# A minibinder for a Paracidovorax murein endopeptidase

The target is the penicillin-insensitive murein endopeptidase from Paracidovorax.

Target sequence: MRGGQYCHPHLLNFLLAAGRKWALMDHRRFGVGNISLAGGATFSPHHSHRNGLQVDIRPLRKDGRQLPVKHGSPDCDRQATARLVACFQSTGMVRAVFFNDGRIPRVHPIAGHDDHLHIEVHG

Starting binder: DEEEKENEDMVKLFLASKKFFKKNNMDTKAVLKAAAAGGASSSSKEGRDYRSFEKFAKKFLKKRGMKFNKKTALFMIALLAILA

The two are predicted to dock like this:
């Protein structure tokens, strides 16, 4: 496993499907393309990521930069992040989305998820 | 259904791309950096490597009735850099 990142085939399928769908919707890339997110061990509870079915995704910034942002920051583009969540959900592969902004449809707000979306796909 | 087939073909492209980068001794992180920074048209090795991959991916997708998208290609290279 590379850096504690197991990628179950179902997660790979989700990432590719979501990435393809998103590329048709927005000029901004979501954070999986930023190698700095590969330090996920720093940003995620490790035991919740051990089955290879979860991934952390950075919320979108209004300026389009690949930098950290919290849901309450004026730099966070809530509308675009909501569209990103809708994109993920439209794959039909998502079991859960955790993100601490209850104004976004189809996420579950949970403490510790201010600056990333935690996506879990069906096993 | 058609969407499920396209998703399967994208997984096949990912696996084929992993082999393509290895066979051609291409540095995924360097190629991604060059292509993302607008250097895909440059004469650098990384620029040439990206264009070679782009041609491969376009041919792969065309055979399967799918359109090439540069953002999708960049995303795929980013995944290769993370997962490979």
């Amino acid at each position: 496993m590379r850096g504690g990142q197991y990628c179950h085939p179902h997660l790979l399928n989700f990432l590719l499907a979501a990435g393809r769908k998103w590329a048709l919707m927005d000029h901004r890339r979501f954070g999986v393309g930023n190698i700095s997110l590969a330090g996920g061990a720093t940003f995620s509870p490790h035991h919740s990521h051990r089955n290879g079915l979860q991934v952390d995704i950075r919320p979108l910034r209004k300026d389009g930069r690949q930098l950290p942002v919290k849901h309450g920051s004026p730099d966070c583009d809530r509308q675009a992040t909501a569209r990103l969540v809708a994109c993920f959900q439209s794959t039909g592969m998502v079991r859960a989305v955790f993100f601490n902004d209850g104004r976004i449809p189809r996420v579950h707000p949970i403490a510790g998820h201010d600056d990333h979306l935690h996506i879990e796909v069906h096993g | 259904d058609e969407e499920e087939k396209e998703n399967e073909d994208m997984v096949k492209l990912f696996l084929a791309s992993k082999k393509f980068f290895k066979k051609n001794n291409m540095d995924t992180k360097a190629v991604l950096k060059a292509a993302a920074a607008g250097g895909a048209s440059s004469s650098s090795k990384e620029g040439r490597d990206y264009r070679s991959f782009e041609k491969f991916a376009k041919k792969f997708l065309k055979k399967r009735g799918m359109k090439f998208n540069k953002k999708t290609a960049l995303f795929m290279i980013a995944l290769l850099a993370i997962l490979a």

The structures and binding effects described here may be plausible, but all are computed and none is measured.

## Helix 1 and the binder's C-terminal end

The first candidate makes two edits to the binder, N7W and A84Y. Asn7, in helix 1, only grazes target Asn13, Ala17 and Met93, while the terminal Ala84 has no lasting contact with the target. Predicted binding is sharply reduced. The model cannot place this binder reliably, so either bulky ring could be responsible, and the starting design remains the template for further edits.

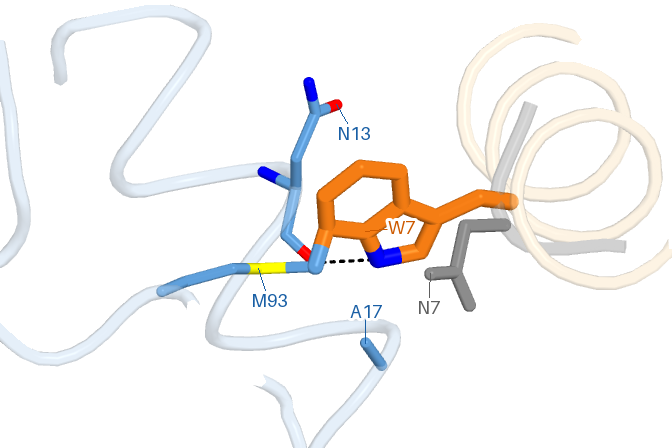
N7W beside target Asn13, Ala17 and Met93, with the old side chain in gray, the new one in orange and target residues in blue. The close-ups each come from a single predicted structure, whose polar contacts are dashed; a bond that most other predictions lack is treated as absent in the text.

I82Q changes a helix 4 isoleucine that rests against target Val32. The modelled interface improves, and this candidate becomes the template. Gln82 keeps that contact and adds hydrogen bonds to the backbone of target Val32 and Gly33, although binder Lys71 loses its bond to the backbone of target Asp26. A loop can leave backbone groups exposed, and an amide probably suits this one because it can pair with them as isoleucine cannot.

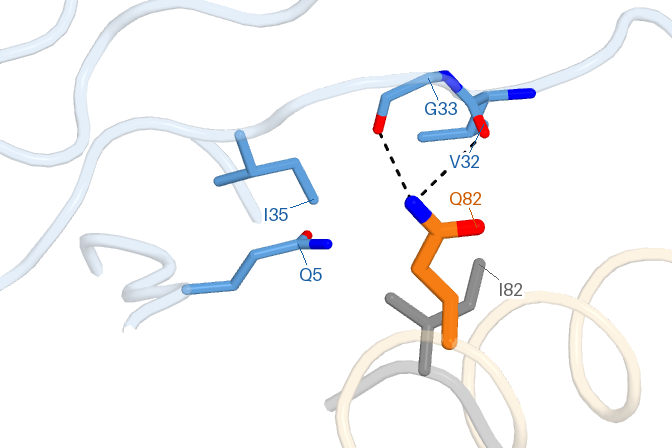
I82Q with target Gln5, Val32, Gly33 and Ile35.

Next, E3P and L74H replace a helix 1 glutamate that forms a salt bridge with target Lys21 and a helix 4 leucine that lies against target Arg29. The modelled interface deteriorates badly, and no dependable binding mode emerges. Proline cannot make the salt bridge, and histidine is a more polar neighbor for the arginine's hydrocarbon stem. Either could matter.

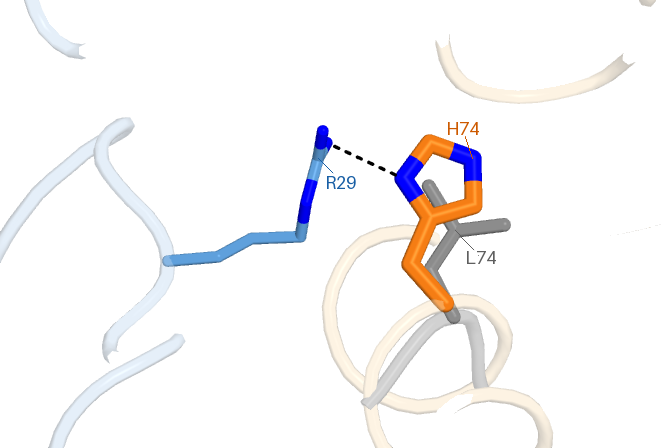
L74H next to target Arg29.

## Helix 4 and its neighbors

M66I and T72P alter two binder residues that lean on target Arg20, one from a loop and the other from helix 4. Predicted binding is greatly reduced. Ile66 loses touch with the target, Pro72 contacts target Arg20 and Ala23, and binder Lys71 gives up the hydrogen bond it makes in the template to the backbone of target Ala23. Proline may disturb the helix, but its effect cannot be separated from the loss of the methionine.

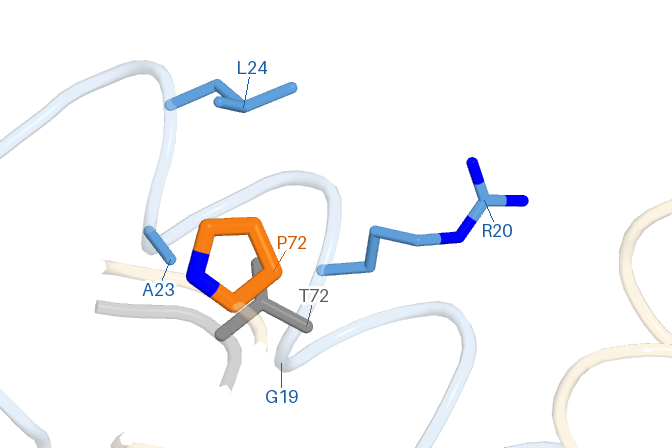
T72P among target Gly19, Arg20, Ala23 and Leu24.

Q82L replaces the glutamine that bonds to the backbone of target Val32 and Gly33. With this single edit, the modelled interface deteriorates severely. Leu82 merely brushes target Arg2, Gln5 and Val32. Leucine is close to glutamine in size but has no amide, which supports the idea that hydrogen bonding is what this site rewards.

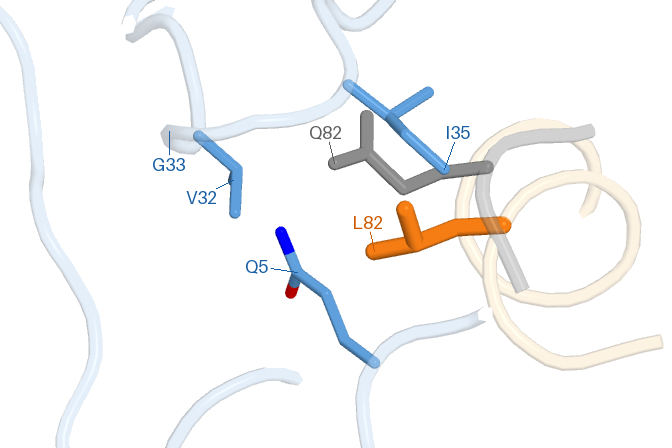
Q82L with target Gln5, Val32, Gly33 and Ile35.

In helix 4, M76W enlarges a methionine that just reaches target Leu16. Predicted binding is heavily reduced, and the binder's position on the target becomes uncertain. A rigid indole may not fit where a flexible chain does, though there are no reliable contacts to confirm this.

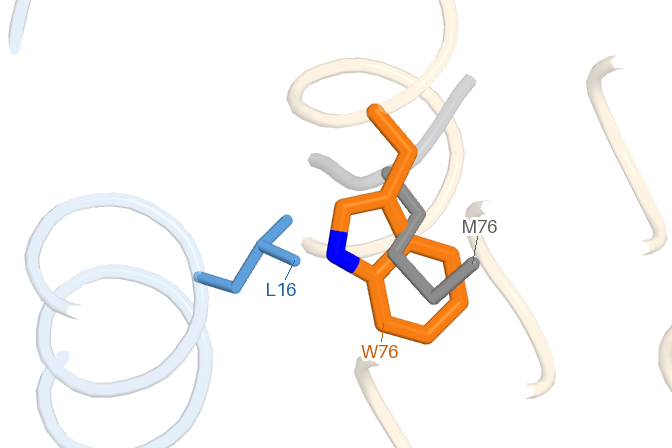
M76W near target Leu16.

The following candidate combines A36R with L79F. Ala36, in helix 2, sits at the fringe of target Arg29, and Leu79, in helix 4, nestles against target Leu15 and Leu16. The modelled interface deteriorates markedly, leaving no trustworthy arrangement of the two chains. Repulsion between the arginines is one possible cause, and crowding of the leucine patch by a ring is another.

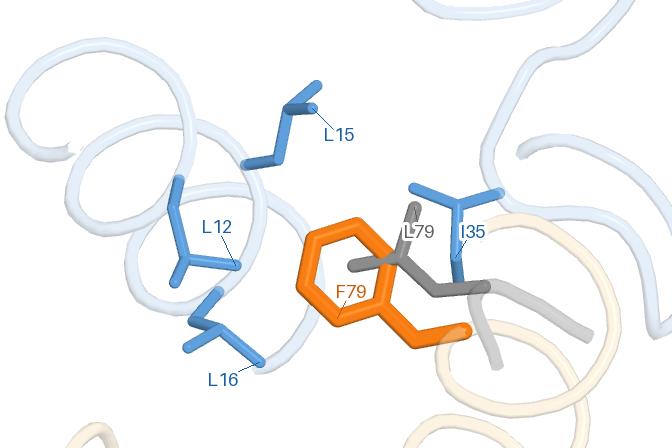
L79F with target Leu12, Leu15, Leu16 and Ile35.

## The target's charged residues and the patch beside them

K71Q and A78E both fall in helix 4. Lys71 lies against target Ala23 and His27 and bonds to the Ala23 backbone, whereas Ala78 makes no consistent contact. Predicted binding is improved, and both edits enter the template. Glu78 forms a salt bridge with target Arg29, Gln71 only skims target Ala23, His27 and Arg29, and binder Gln82 loses its bond to target Gly33. The new ion pair is an attractive explanation, but removing a positive lysine near the same arginine may also help.

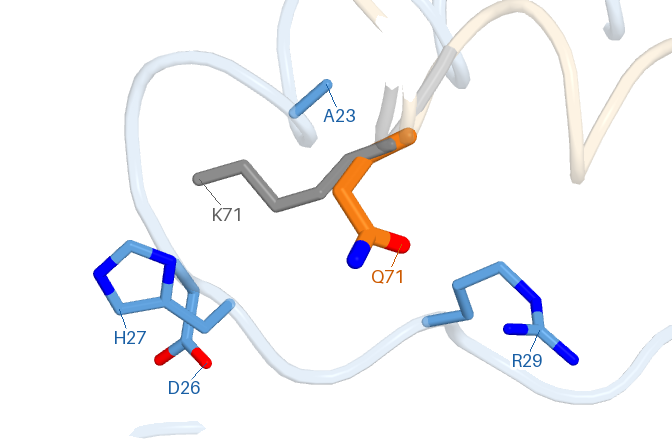
K71Q with target Ala23, Asp26, His27 and Arg29.

E3N and E78I together remove the binder's acids that pair with target Lys21 and Arg29. Predicted binding is drastically reduced, and the model settles on no convincing complex. Neither replacement can form a salt bridge, and isoleucine cannot offer the arginine a side-chain hydrogen bond either. How the cost divides between them is unknown.

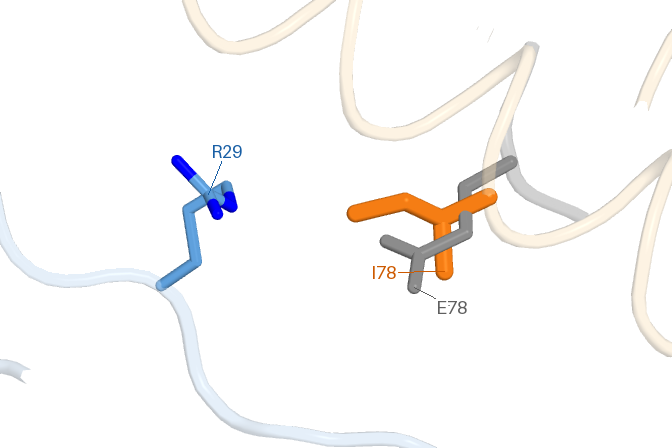
E78I beside target Arg29.

E3A, on its own, removes the partner of target Lys21. The modelled interface deteriorates. Ala3 no longer engages the target, and binder Val11 slips away from target Asn13. The salt bridge therefore seems useful, perhaps because it holds the start of helix 1 in place.

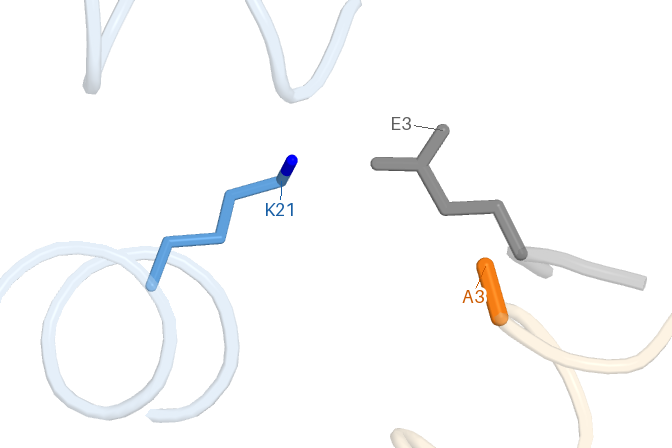
E3A and target Lys21.

Back in helix 4, T72Y is paired with F75S. Thr72 touches target Arg20, and Phe75 spreads across target Leu15, Gly19, Phe30 and Val32. Predicted binding is reduced. Tyr72 still lies against that arginine, but Ser75 leaves the nonpolar patch and has only a glancing contact with target Arg29. Loss of the phenyl ring is the likelier cause, though this pair alone cannot establish it.

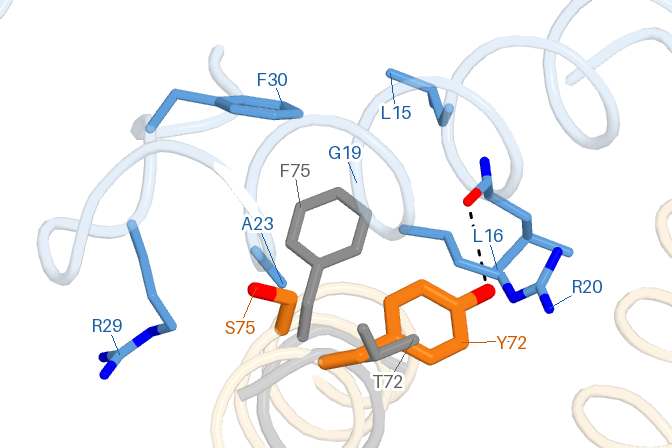
F75S and T72Y with target Leu15, Leu16, Gly19, Arg20, Ala23, Arg29 and Phe30.

M10R and M66I replace two binder methionines that contact target Arg20, from helix 1 and the loop respectively. The modelled interface deteriorates here too. Arg10 keeps the contact but brings a positive charge close to the target's own, and Ile66 again fails to hold on. Binder Glu3 gains a salt bridge to target Arg20, apparently not enough to offset the repulsion, the lost loop contact, or both.

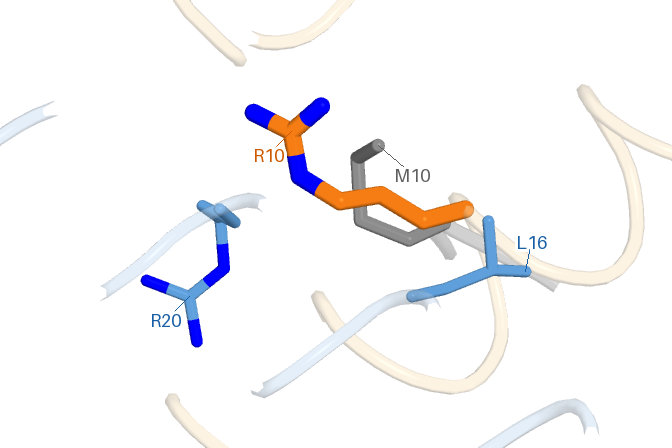
M10R with target Leu16 and Arg20.

## The helix 1 edge and the face of helix 4

N7S shortens the binder asparagine that lightly touches target Asn13, Ala17 and Met93. Predicted binding is reduced. Ser7 brushes the same residues, and binder Leu79 even gains contact with target Val32, so the contacts do not account for the result.

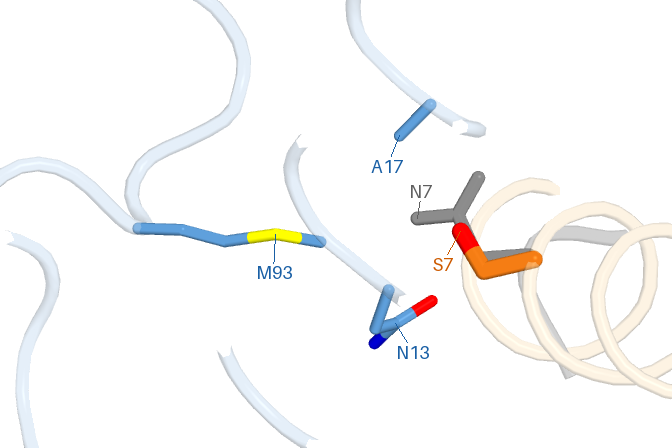
N7S with target Asn13, Ala17 and Met93.

F75S now comes alone, taking the ring away from target Leu15, Gly19, Phe30 and Val32. The modelled interface deteriorates steeply. Ser75 hardly reaches even target Arg29, and binder Thr72 loses contact with target Arg20. The ring probably anchors helix 4 by covering the nonpolar surface left open around the glycine. The milder loss when T72Y accompanies this edit suggests that tyrosine partly compensates in that setting.

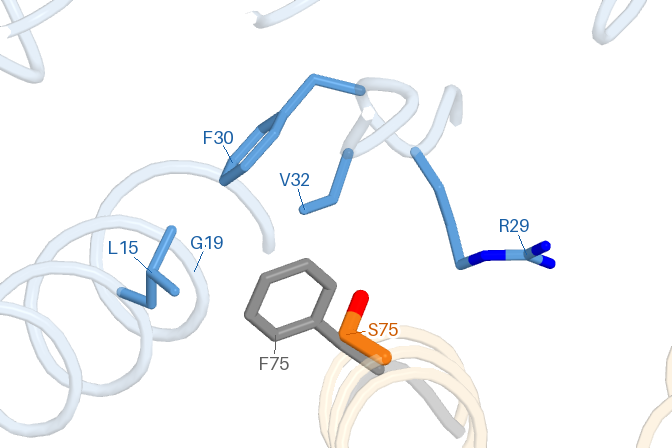
F75S with target Leu15, Gly19, Arg29, Phe30 and Val32.

E6Y and Q82T change a helix 1 glutamate that forms a salt bridge with target Arg20 and the glutamine that bonds to the backbone of target Val32. Predicted binding is strongly reduced. Tyr6 lies against the arginine with no charge to pair, and Thr82 only grazes target Gln5. Binder Val11 and Thr72 also lose their contacts with target Asn13 and Arg20, respectively. Threonine is polar but probably too short to reach the backbone, although the lost salt bridge could matter as much.

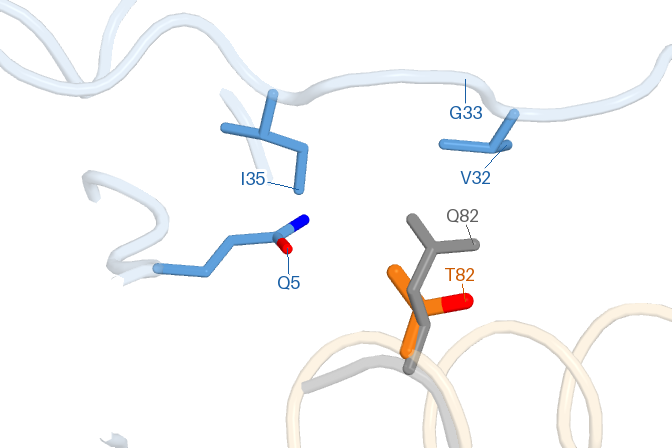
Q82T with target Gln5, Val32, Gly33 and Ile35.

Another candidate joins L32A to F75S. Binder Leu32, in helix 2, has no persistent target contact, while Phe75 covers the patch around target Gly19 and Phe30. Predicted binding is again far reduced. Ala32 stays clear of the target, and Ser75 only skims target Arg29. Binder Gln71 and Met76 gain contacts with target Arg29 and Leu16, but binder Val11, Thr72 and Leu83 lose theirs with target Leu16, Arg20 and Ile35. F75S alone suffices for a large loss, so little can be said about L32A.

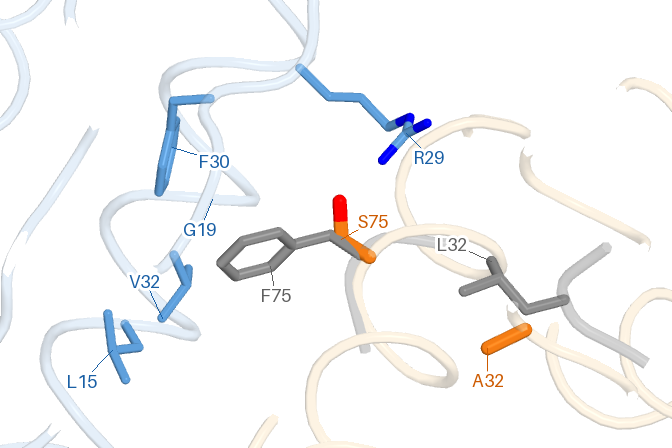
F75S and L32A, with target Leu15, Gly19, Arg29, Phe30 and Val32.

## The rim of the interface and the target's Arg29 loop

N7W returns, this time with L83M. Binder Asn7 is in loose contact with target Asn13, Ala17 and Met93, and Leu83, late in helix 4, sits against target Cys7 and Ile35. The modelled interface deteriorates greatly. Trp7 settles against target Ala17, Thr91 and Met93, while Met83 keeps target Cys7 and trades Ile35 for Leu12. These contacts offer no clear explanation. Both candidates with Trp7 fare poorly, but each carries a second edit.

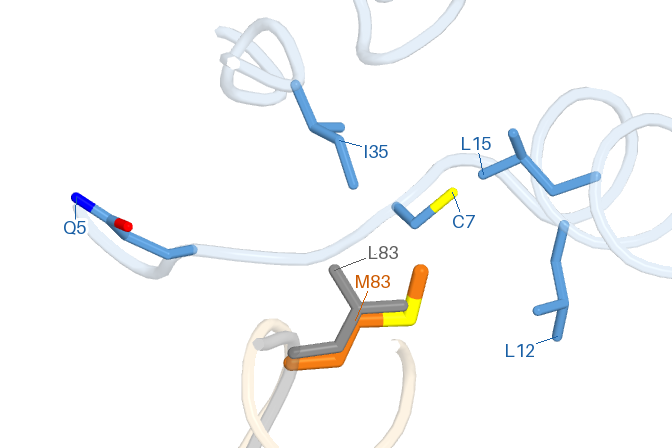
L83M with target Gln5, Cys7, Leu12, Leu15 and Ile35.

A30K and E78Q change a helix 2 alanine with no regular target contact and the glutamate paired with target Arg29. The modelled interface improves, and the template takes on both edits. Lys30 does not engage the target. Gln78 replaces the salt bridge with hydrogen bonds to target Arg29, Gln66 and the Phe30 backbone. Binder Gln71 now rests on target Ala23, and binder Gln82 regains its bond to the backbone of target Gly33. An amide both donates and accepts hydrogen bonds, which may suit this loop better than a carboxylate, though an indirect contribution from Lys30 cannot be excluded.

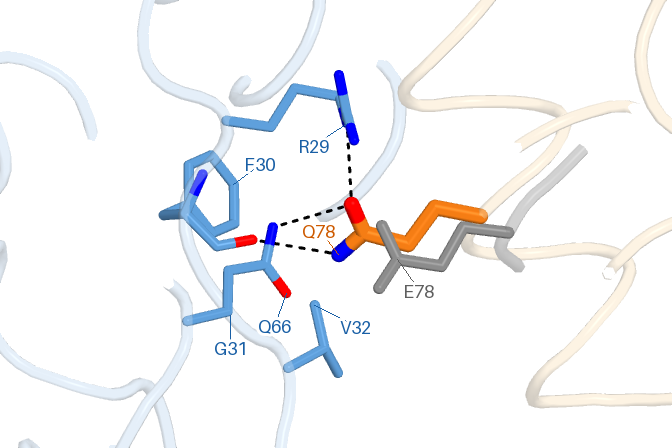
E78Q with target Arg29, Phe30, Gly31, Val32 and Gln66.

N7Y puts a phenol ring in place of the binder asparagine that skirts target Asn13, Ala17 and Met93. Predicted binding is reduced, and the template stands. Tyr7 lies against target Ala17 and Met93, and binder Lys67, Asn69 and Gln71 gain contacts with target Arg20, Ala23 and His27, respectively. However, binder Thr72 parts from target Arg20 and Phe75 from target Val32. The ring may shift the binder at the expense of helix 4, but that would not explain why serine also does worse here.

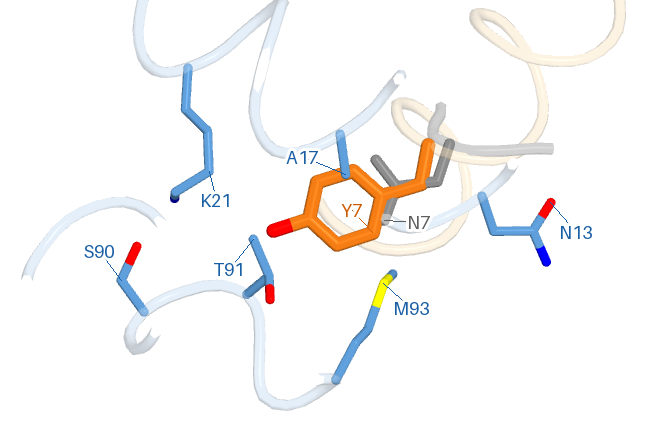
N7Y with target Asn13, Ala17, Lys21, Ser90, Thr91 and Met93.

## What the target wants

The best design carries A30K, K71Q, A78Q (by way of glutamate) and I82Q. Its predicted binding is greatly improved over the start, and its interface is modelled with confidence.

Final binder: DEEEKENEDMVKLFLASKKFFKKNNMDTKKVLKAAAAGGASSSSKEGRDYRSFEKFAKKFLKKRGMKFNKQTALFMIQLLAQLA

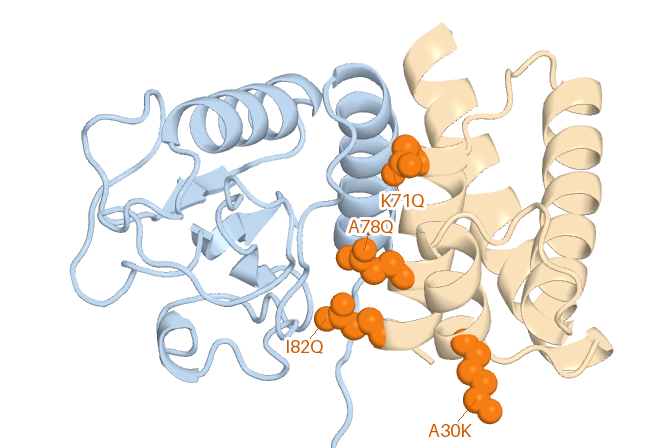
The whole final complex, with the target in pale blue, the binder in pale orange and side chains that differ from the start as orange spheres.

The predictions favor a nonpolar center built on binder helices 1 and 4. Position 75 wants a large hydrophobic side chain, here phenylalanine, over target Gly19, Phe30 and Val32. Binder Leu79 covers target Leu15 and Leu16, and Leu83 meets target Cys7. Binder Val11 and Phe14 complete the cover around target Leu12, Asn13 and Leu16, although neither is varied.

Along the target loop from Arg29 to Gly33, the predictions favor long polar side chains that reach the backbone. Glutamine at binder position 82 outperforms isoleucine and leucine, and glutamine at 78 is also favored, though it arrives with a second edit. The target's basic helix residues appear to want acids, with binder Glu3 facing Lys21 and, on weaker evidence, Glu6 facing Arg20. Binder Met10 and Thr72 also lie against target Arg20, and Leu74 against target Arg29.

The clearest things to avoid, by these predictions, are serine at binder position 75, leucine at 82, tryptophan at 76, alanine at 3, and serine or tyrosine in place of Asn7. Prolines in the contact helices and positive charges beside the target's arginines are also suspect, though they appear only in paired edits.